Researcher: The target is a rhodanese-related sulfurtransferase from Bacteroidota. Its site is a set of strands and neighbouring loops, and the binder is a nanobody. Numbering runs sequentially along each chain, without an antibody scheme.

The target sequence is: MEIIKWLENWFSSHCNGDWEHENPLIIQSTSNPGWSIIINLSETYLQDLNIEYFLIETSETEWYGYSIKNEQFKAAGDPTKLHFLLELFKKIVEDNS

The starting nanobody is: EVQLVESGGGLVQPGGSLRLSCAASGFTSGFNVRIGWVRRAPGKGEELVAYIIPFFDTTDYADSVKGRFTISADISKNTAYLQMNSLRVEDTAVYYCAKGRLRRRGPFDHWGQGTLVTVSS

In silico complex, binder last:
């Protein structure tokens, strides 16, 4: 999958022996149901980026939201949104590089 | 099984303060929910007083309580709080903690038993 390889490359490019110990990347299923994602941004080019919480709900079963605060990208969405949320993170990275 | 247990209600004079607690259990990890405080006074409908989405650290308040009430959460304790300051007689109600899905809209799907707050001189 292209997006998974992109994420691997992004993560590995920040690994330096210390950063990865303090900056886990977390993807979890949730009981909403859905997905949640936390990507730590400390010591990356995105560390100062601030995006207020944004939520889109087009129906009871179609929704997602994200924010960037406190040096963390946080996202959540319905069960069909995992790929979309990772692509969203990639776009944010690319738009700010 | 999801359970919500409220505490902290009581009798207080106008201008006083109370802190309500909502201890939650039975969730999967992450506290990935919306927690709200809903109040019901005799002869009145329900009013959503405040909610928090702990995952996003996002809060909102009814206009009637803005500047006086503060909602917060301690994720490590699976607990939400409602700090109520500058209480008025019209704040008298049974306060319910409720949980919903991690989004702003939609019904609450689990409710506590309620805690009575009485504001009178």
């Amino acid at each position: 999958m292209e997006i998974i390889k992109w994420l691997e490359n992004w993560f590995s490019s920040h690994c330096n022996g210390d950063w990865e110990h303090e900056n886990p990347l977390i993807i979890q299923s949730t009981s909403n149901p859905g997905w949640s994602i936390i990507i730590n941004l400390s010591e990356t080019y995105l560390q100062d980026l601030n995006i207020e919480y944004f939520l889109i709900e087009t129906s009871e079963t179609e929704w997602y939201g994200y924010s960037i605060k406190n040096e963390q990208f946080k996202a959540a969405g319905d069960p069909t949104k995992l790929h979309f949320l990772l692509e969203l993170f990639k776009k944010i990275v690319e738009d700010n590089s | 099984e999801v359970q919500l247990v409220e505490s902290g209600g009581g009798l207080v004079q106008p201008g006083g303060s109370l802190r309500l607690s909502c201890a939650a259990s039975g969730f999967t990890s992450g506290f990935n929910v919306r927690i709200g405080w809903v109040r019901r006074a005799p002869g009145k409908g329900e009013e959503l007083v405040a909610y928090i989405i702990p995952f996003f650290d996002t809060t909102d308040y009814a206009d009637s309580v803005k500047g006086r009430f503060t909602i917060s959460a301690d994720i490590s304790k699976n607990t939400a709080y409602l700090q109520m300051n500058s209480l008025r007689v019209e704040d008298t109600a049974v306060y319910y903690c409720a949980k919903g899905r991690l989004r702003r809209r939609g019904p609450f799907d689990h409710w506590g038993q309620g805690t009575l707050v009485t504001v009178s001189s």

How do they meet?

Modeller: All structures and binding outcomes here are computed, and none has been tested by experiment. In the binder's CDR2 loop, F55 and F56 lie against the strands, while I53 and T58 touch target Y53. CDR1 meets target Q28, T30 and N32, and R103 in CDR3 forms a salt bridge with target E57.

Researcher: What does F56I do in CDR2?

Modeller: Predicted binding is far weaker, so the start remains the incumbent, our best design so far. Binder F56 rests against target Y53, G65, Y66, K74, A75 and A76, with a backbone hydrogen bond to K69. The isoleucine variant has no reliable pose. A flat ring probably covers these small glycine and alanine residues better than a branched side chain.

Researcher: How about L102K+R103S in CDR3?

Modeller: Predicted affinity is about the same, and the incumbent stays. Serine gives up binder R103's salt bridge to target E57 and most of its packing. However, binder K102 replaces a loosely engaged leucine and bridges to target E57 and E60, while binder F31 and R101 gain contacts. The relocated positive charge may compensate for the lost one.

Researcher: And T28S in CDR1?

Modeller: Computed binding holds steady, and the edit is not kept. Threonine and serine both merely graze target S31, so the missing methyl group seems to matter little.

Researcher: What comes of F55I+R103K?

Modeller: The modelled interaction gets weaker. In the incumbent, F55 lies against target S36, I38, K74 and A75, and R103 spans target L55, E57, E60 and W63. The variant cannot be placed with confidence. It retains hydrophobicity and charge, so side-chain shape may matter, but either edit could be responsible.

Researcher: What about F55W+R105Y?

Modeller: Predicted affinity decreases, and no dependable pose emerges. Binder R105, in CDR3, has no lasting target contact to lose, whereas F55 has its packing and a backbone hydrogen bond to target K74. Tryptophan may be too bulky there, although this trial does not isolate it.

Researcher: What does R105H do alone?

Modeller: Predicted binding is essentially unchanged, so the incumbent stands. Neither arginine nor histidine holds a contact with the target. Binder D57 loses its backbone hydrogen bond to target K69, apparently at little cost.

Researcher: How does F56Y+R101K fare?

Modeller: Computed binding goes down. Binder R101, in CDR3, only brushes target N32 and E60, while F56 is closely surrounded. Tyrosine's added hydroxyl may lack room or a partner there, but the pose is too uncertain to show this, and the lysine may contribute.

Researcher: And F55L+R101L?

Modeller: Predicted binding is weaker, with no trustworthy pose. Leucine may cover target I38 and its neighbours less well than binder F55's ring, and the other edit removes a positive charge near target E60. Their effects cannot be separated.

Researcher: What happens with R104K in CDR3?

Modeller: Predicted affinity increases greatly, and this becomes the incumbent. The arginine only skims target Y53 and L55, whereas lysine settles against Y53. Binder R101 also gains a salt bridge to target E57, though R103 stops packing against that glutamate. The slimmer lysine plausibly suits the aromatic ring and lets the loop present its charges better.

Researcher: From that incumbent, what does S29T+F55W do?

Modeller: The modelled interaction gets much weaker. Binder position 29 loses its faint touch on target Q28, and W55 keeps most of phenylalanine's contacts but not target A75. The pose shifts: despite new contacts from binder F31 and R101, the backbone bonds of F56 and D57 to target K69 disappear, as does R101's bridge to target E57. The larger ring may be displacing the binder, though threonine could share the blame.

Researcher: What about F31L+R103L, in CDR1 and CDR3?

Modeller: Computed binding goes down sharply. Binder F31 rests on target S31 and N32, and leucine there keeps no stable contact. Binder L103 lies against target L55 and E57 but cannot form arginine's salt bridge. A new bridge from binder R101 to target E60 seems insufficient to offset losing both a ring and a charge.

Researcher: How does T28L+T58V compare?

Modeller: Predicted binding is stronger, and both edits enter the incumbent. Binder L28 gives up the hydrogen bond that T28 now makes to target S31. At binder position 58, a glancing contact with target Y53 and K69 becomes packing against Y53, and binder K104 gains a salt bridge to target E52. Swapping threonine's hydroxyl for a methyl plausibly suits the tyrosine ring, but neither edit is tested alone.

Researcher: What does K104W do?

Modeller: Predicted affinity decreases, so lysine stays. Its salt bridge to target E52 is lost, and tryptophan finds no steady partner. The large ring apparently offers nothing in exchange for the charge.

Researcher: And F31D+R101N?

Modeller: The modelled interaction gets weaker. Binder D31 trades ring packing for a hydrogen bond to target S31. Binder N101 hardly reaches target E57, losing arginine's salt bridge there and its packing and backbone bond with E60. Binder R103 regains packing on target E57, but K104's bridge to target E52 goes. Both edits make the binder less positive, which probably suits this acidic surface poorly.

Researcher: What comes of R105G+F108Y, both in CDR3?

Modeller: Computed binding goes up, making this the incumbent. Neither position holds a target contact before or after. Elsewhere, binder R103 gains packing against target E57, and K104 loses its bridge to target E52. These contacts do not explain the gain; a change in loop shape is one possibility.

Researcher: How about G30S+R101I?

Modeller: Predicted binding is far weaker, and the variant has no reliable placement. In CDR1, binder G30 shares a backbone-to-backbone hydrogen bond with target S31, while R101 bridges to target E57 and leans on E60. Serine may disfavor a backbone shape that glycine allows, and isoleucine cannot pair with an acid. Either could matter.

Researcher: What does R101Y+R103Y give?

Modeller: Predicted affinity decreases steeply. Both arginine bridges to target E57 vanish. Binder Y101 makes only marginal contact, though Y103 lies against target N32, E60 and W63 and bonds to that asparagine's backbone. Binder R34 picks up a bridge to target E57, but L102 and K104 lose hold of target Y53. Aromatic packing appears a poor substitute for the paired charges.

Researcher: And I53V+F56Y in CDR2?

Modeller: Computed binding goes down a long way, with no convincing pose. Binder I53 and F56 both touch target Y53, so shortening one and adding a hydroxyl to the other may spoil a shared fit. Both trials containing F56Y lose ground, which casts suspicion on it without isolating it.

Researcher: What does K104W do in the present incumbent?

Modeller: The modelled interaction gets much weaker. Here binder K104 lies against target Y53, and tryptophan again finds no lasting contact. Binder L102 also loses its backbone hydrogen bond to that tyrosine. With no bridge to target E52 at stake this time, poor accommodation of the bulky ring seems a likely cause.

Researcher: Which design is best overall?

Modeller: The incumbent carrying T28L+T58V+R104K+R105G+F108Y, whose predicted binding is far stronger than that of the start.

Its sequence is: EVQLVESGGGLVQPGGSLRLSCAASGFLSGFNVRIGWVRRAPGKGEELVAYIIPFFDVTDYADSVKGRFTISADISKNTAYLQMNSLRVEDTAVYYCAKGRLRKGGPYDHWGQGTLVTVSS

Researcher: Taking the trials in order, where does each edit sit, beginning with F56I?

Modeller: It faces the target's strands.

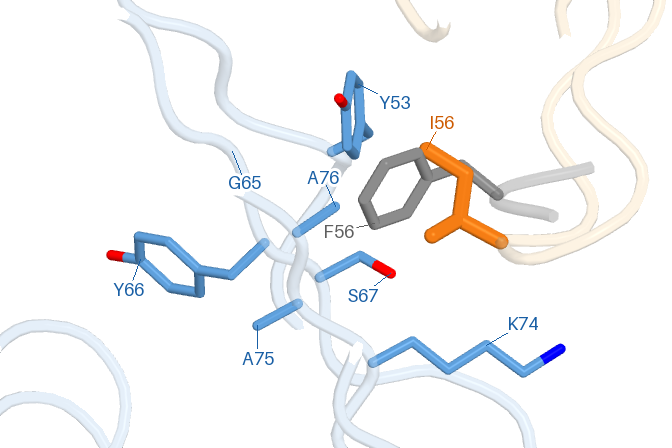
Binder F56I is shown near target Y53, G65 and A76, with the old side chain gray, the new one orange and target residues blue. In every panel, a dashed line is a polar contact in that particular model; the text follows the consensus of the predictions, so the two can differ.



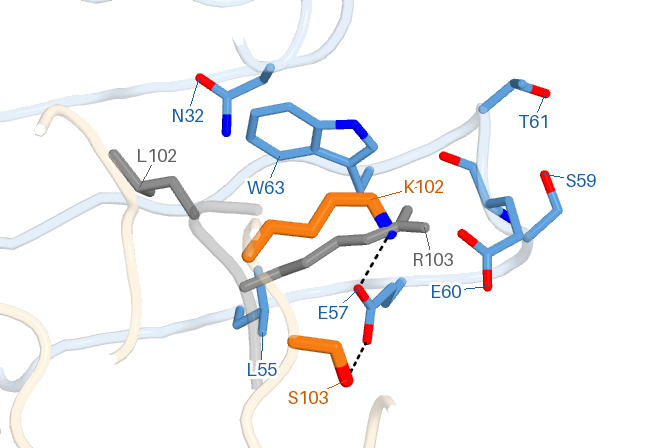
Binder L102K+R103S is shown with target E57, E60 and W63.



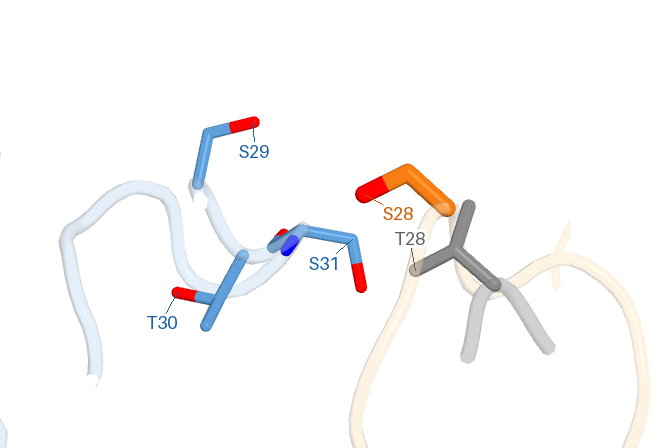
Binder T28S appears beside target S29, T30 and S31.



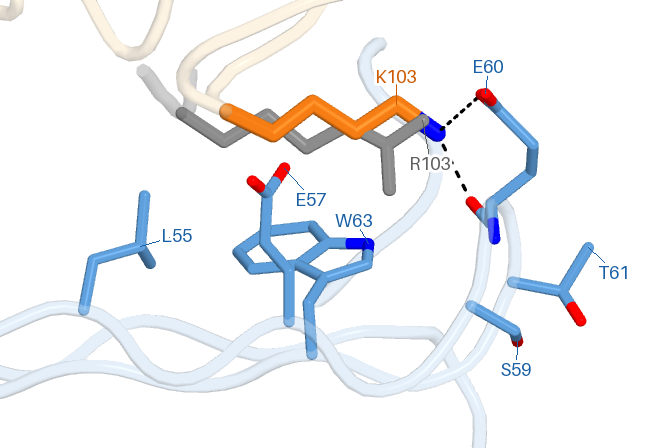
Binder R103K is drawn with target L55, E57, E60 and W63.



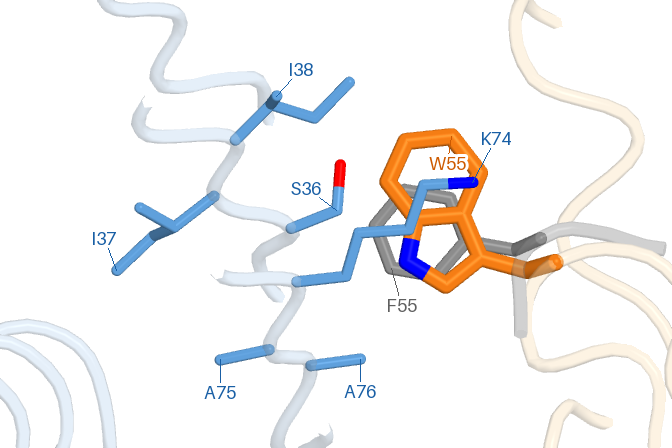
Binder F55W appears with target S36, I38 and K74.



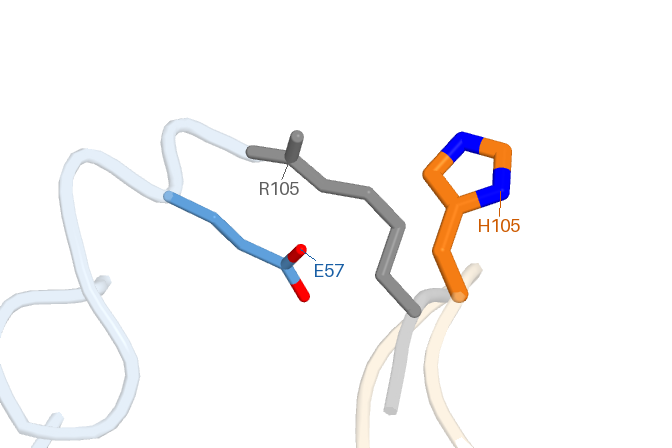
Binder R105H is shown with target E57.



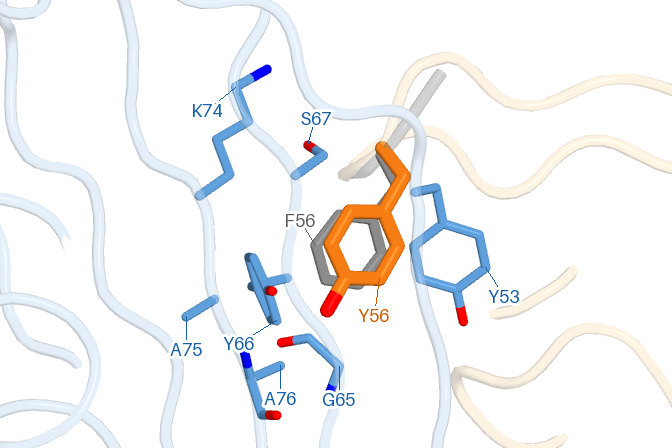
Binder F56Y is drawn among target Y53, G65 and Y66.



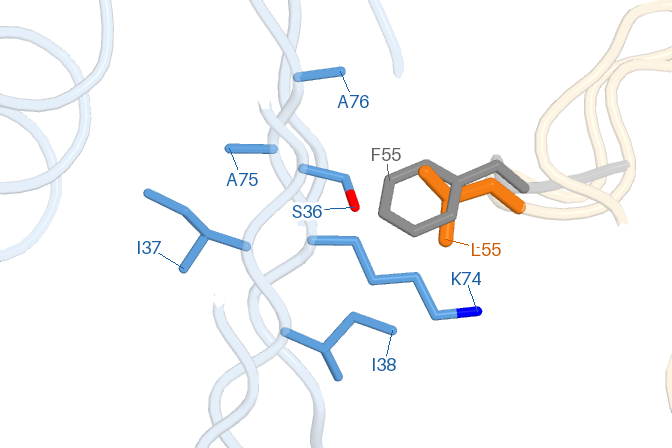
Binder F55L appears beside target I38, K74 and A75.



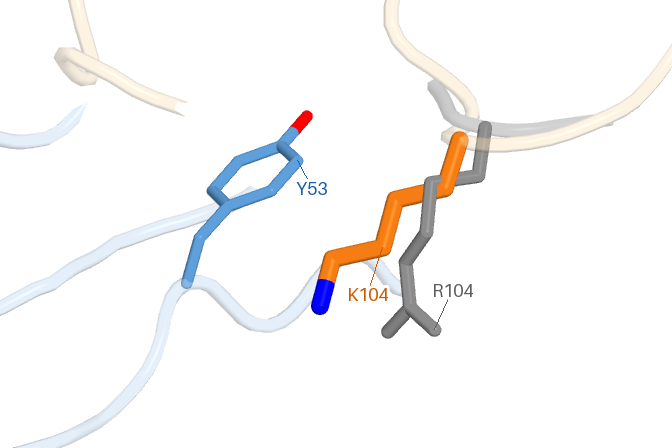
Binder R104K is shown with target Y53, the old binder laid onto the new pose.



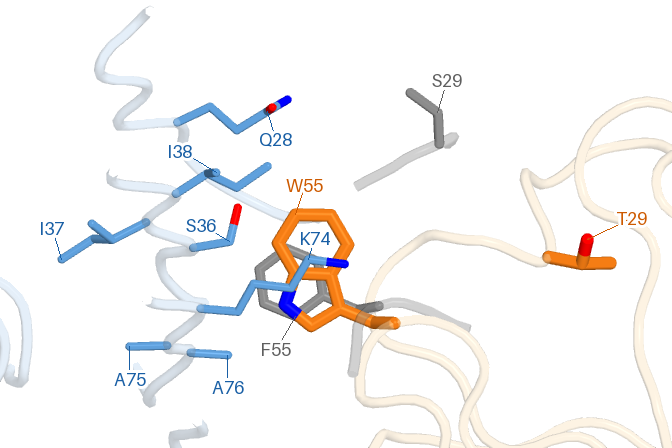
Binder S29T+F55W is drawn with target Q28, I38 and K74.



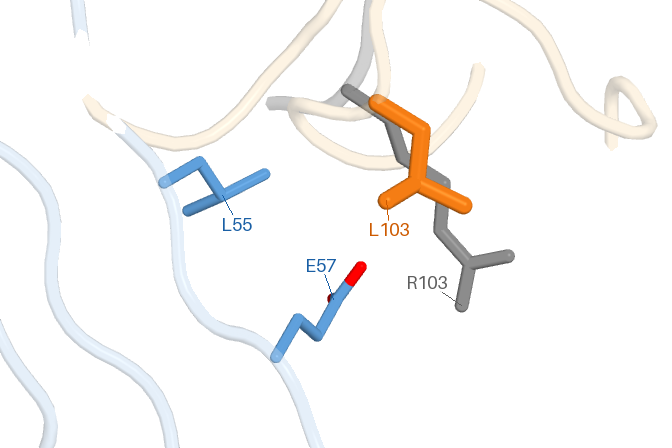
Binder R103L appears with target L55 and E57.



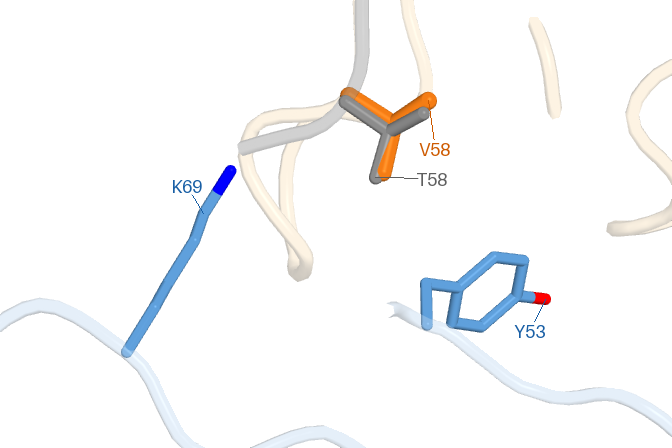
Binder T58V is shown beside target Y53 and K69.



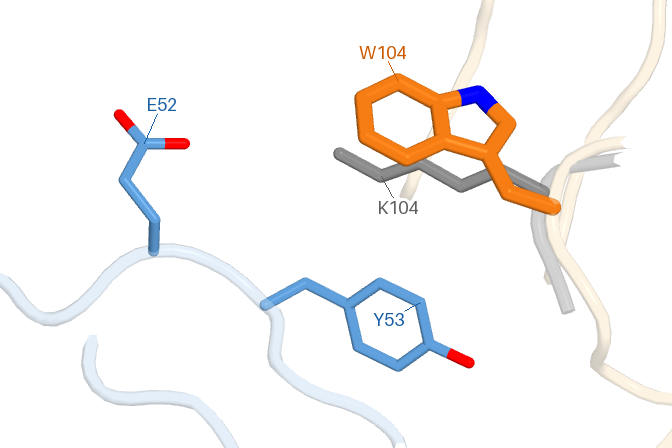
Binder K104W is drawn with target E52 and Y53.



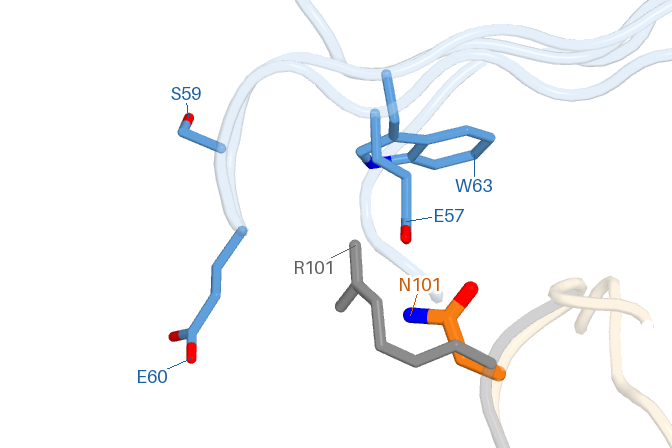
Binder R101N appears with target E57, E60 and W63.



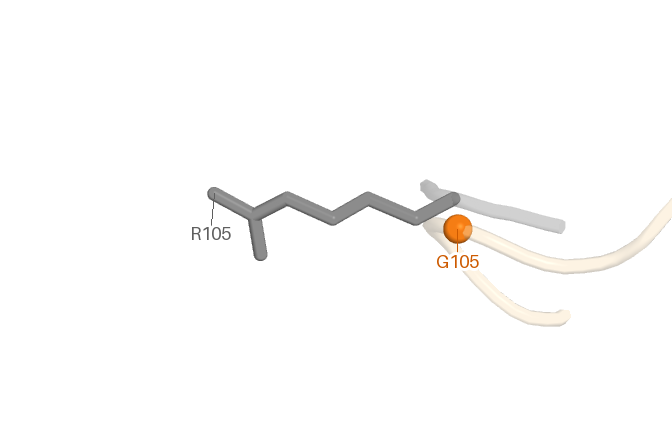
Binder R105G is shown with no target residue near enough to draw.



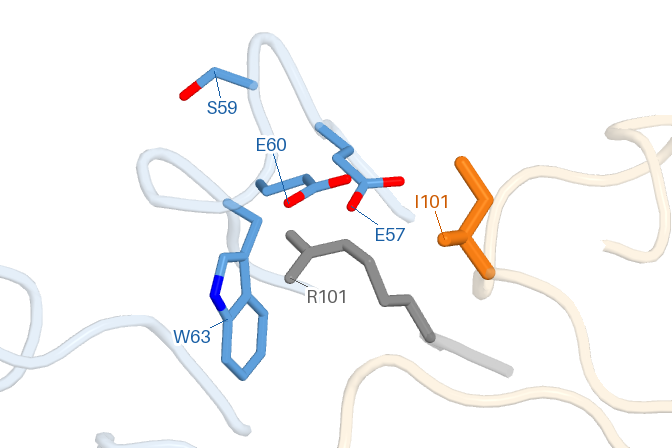
Binder R101I is drawn with target E57, E60 and W63.



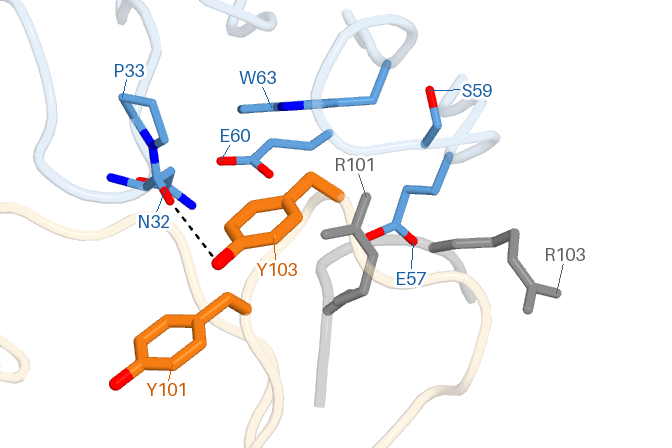
Binder R101Y+R103Y appears with target N32, E57 and E60, the old binder laid onto the new pose.



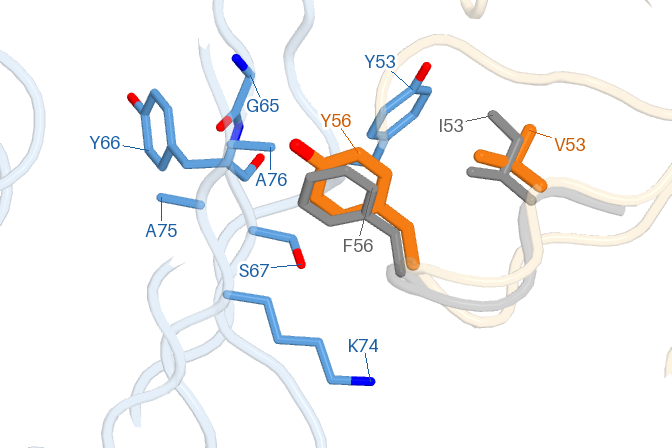
Binder I53V+F56Y is shown with target Y53, Y66 and K74.



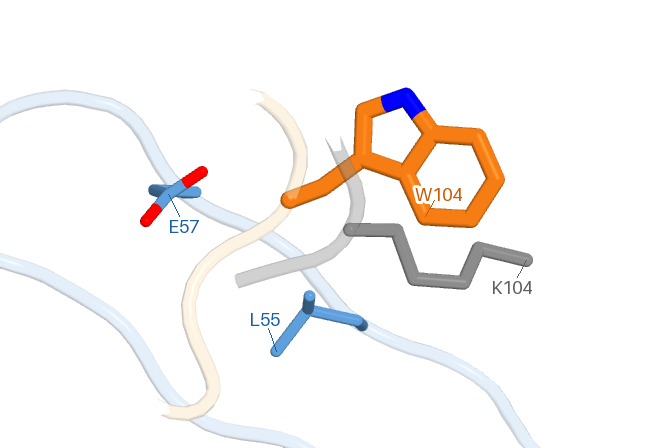
Binder K104W appears with target L55 and E57, the old binder laid onto the new pose.



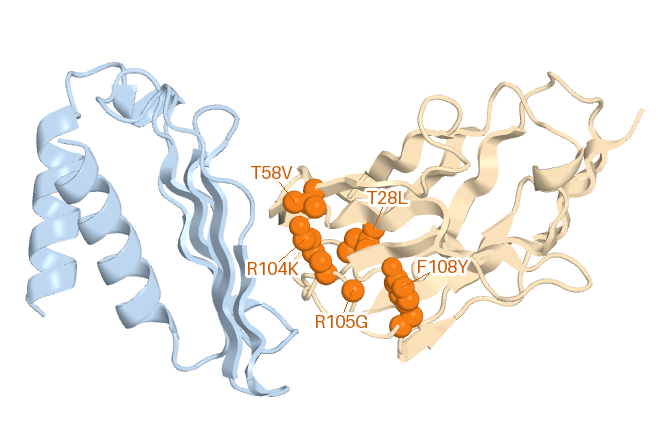
The final complex has the target pale blue, the binder pale orange and side chains differing from the start as orange spheres.

Researcher: What does this target want from a binder?

Modeller: The predictions favor phenylalanines at binder positions 55 and 56, covering the strands, and arginines at 101 and 103, paired with target E57. Around target Y53 they favor the aliphatic surfaces of binder I53, V58 and K104, supported by L102's backbone hydrogen bond. Binder G30 and F31 hold the target loop at S31 and N32.

They disfavor isoleucine at binder position 56 and tryptophan at 104, where lysine also outranks arginine. With less certainty, because the edits come in pairs, they argue against replacing binder F31 or F55, adding a hydroxyl to F56, or removing the positive charges facing target E57 and E60 without supplying another nearby.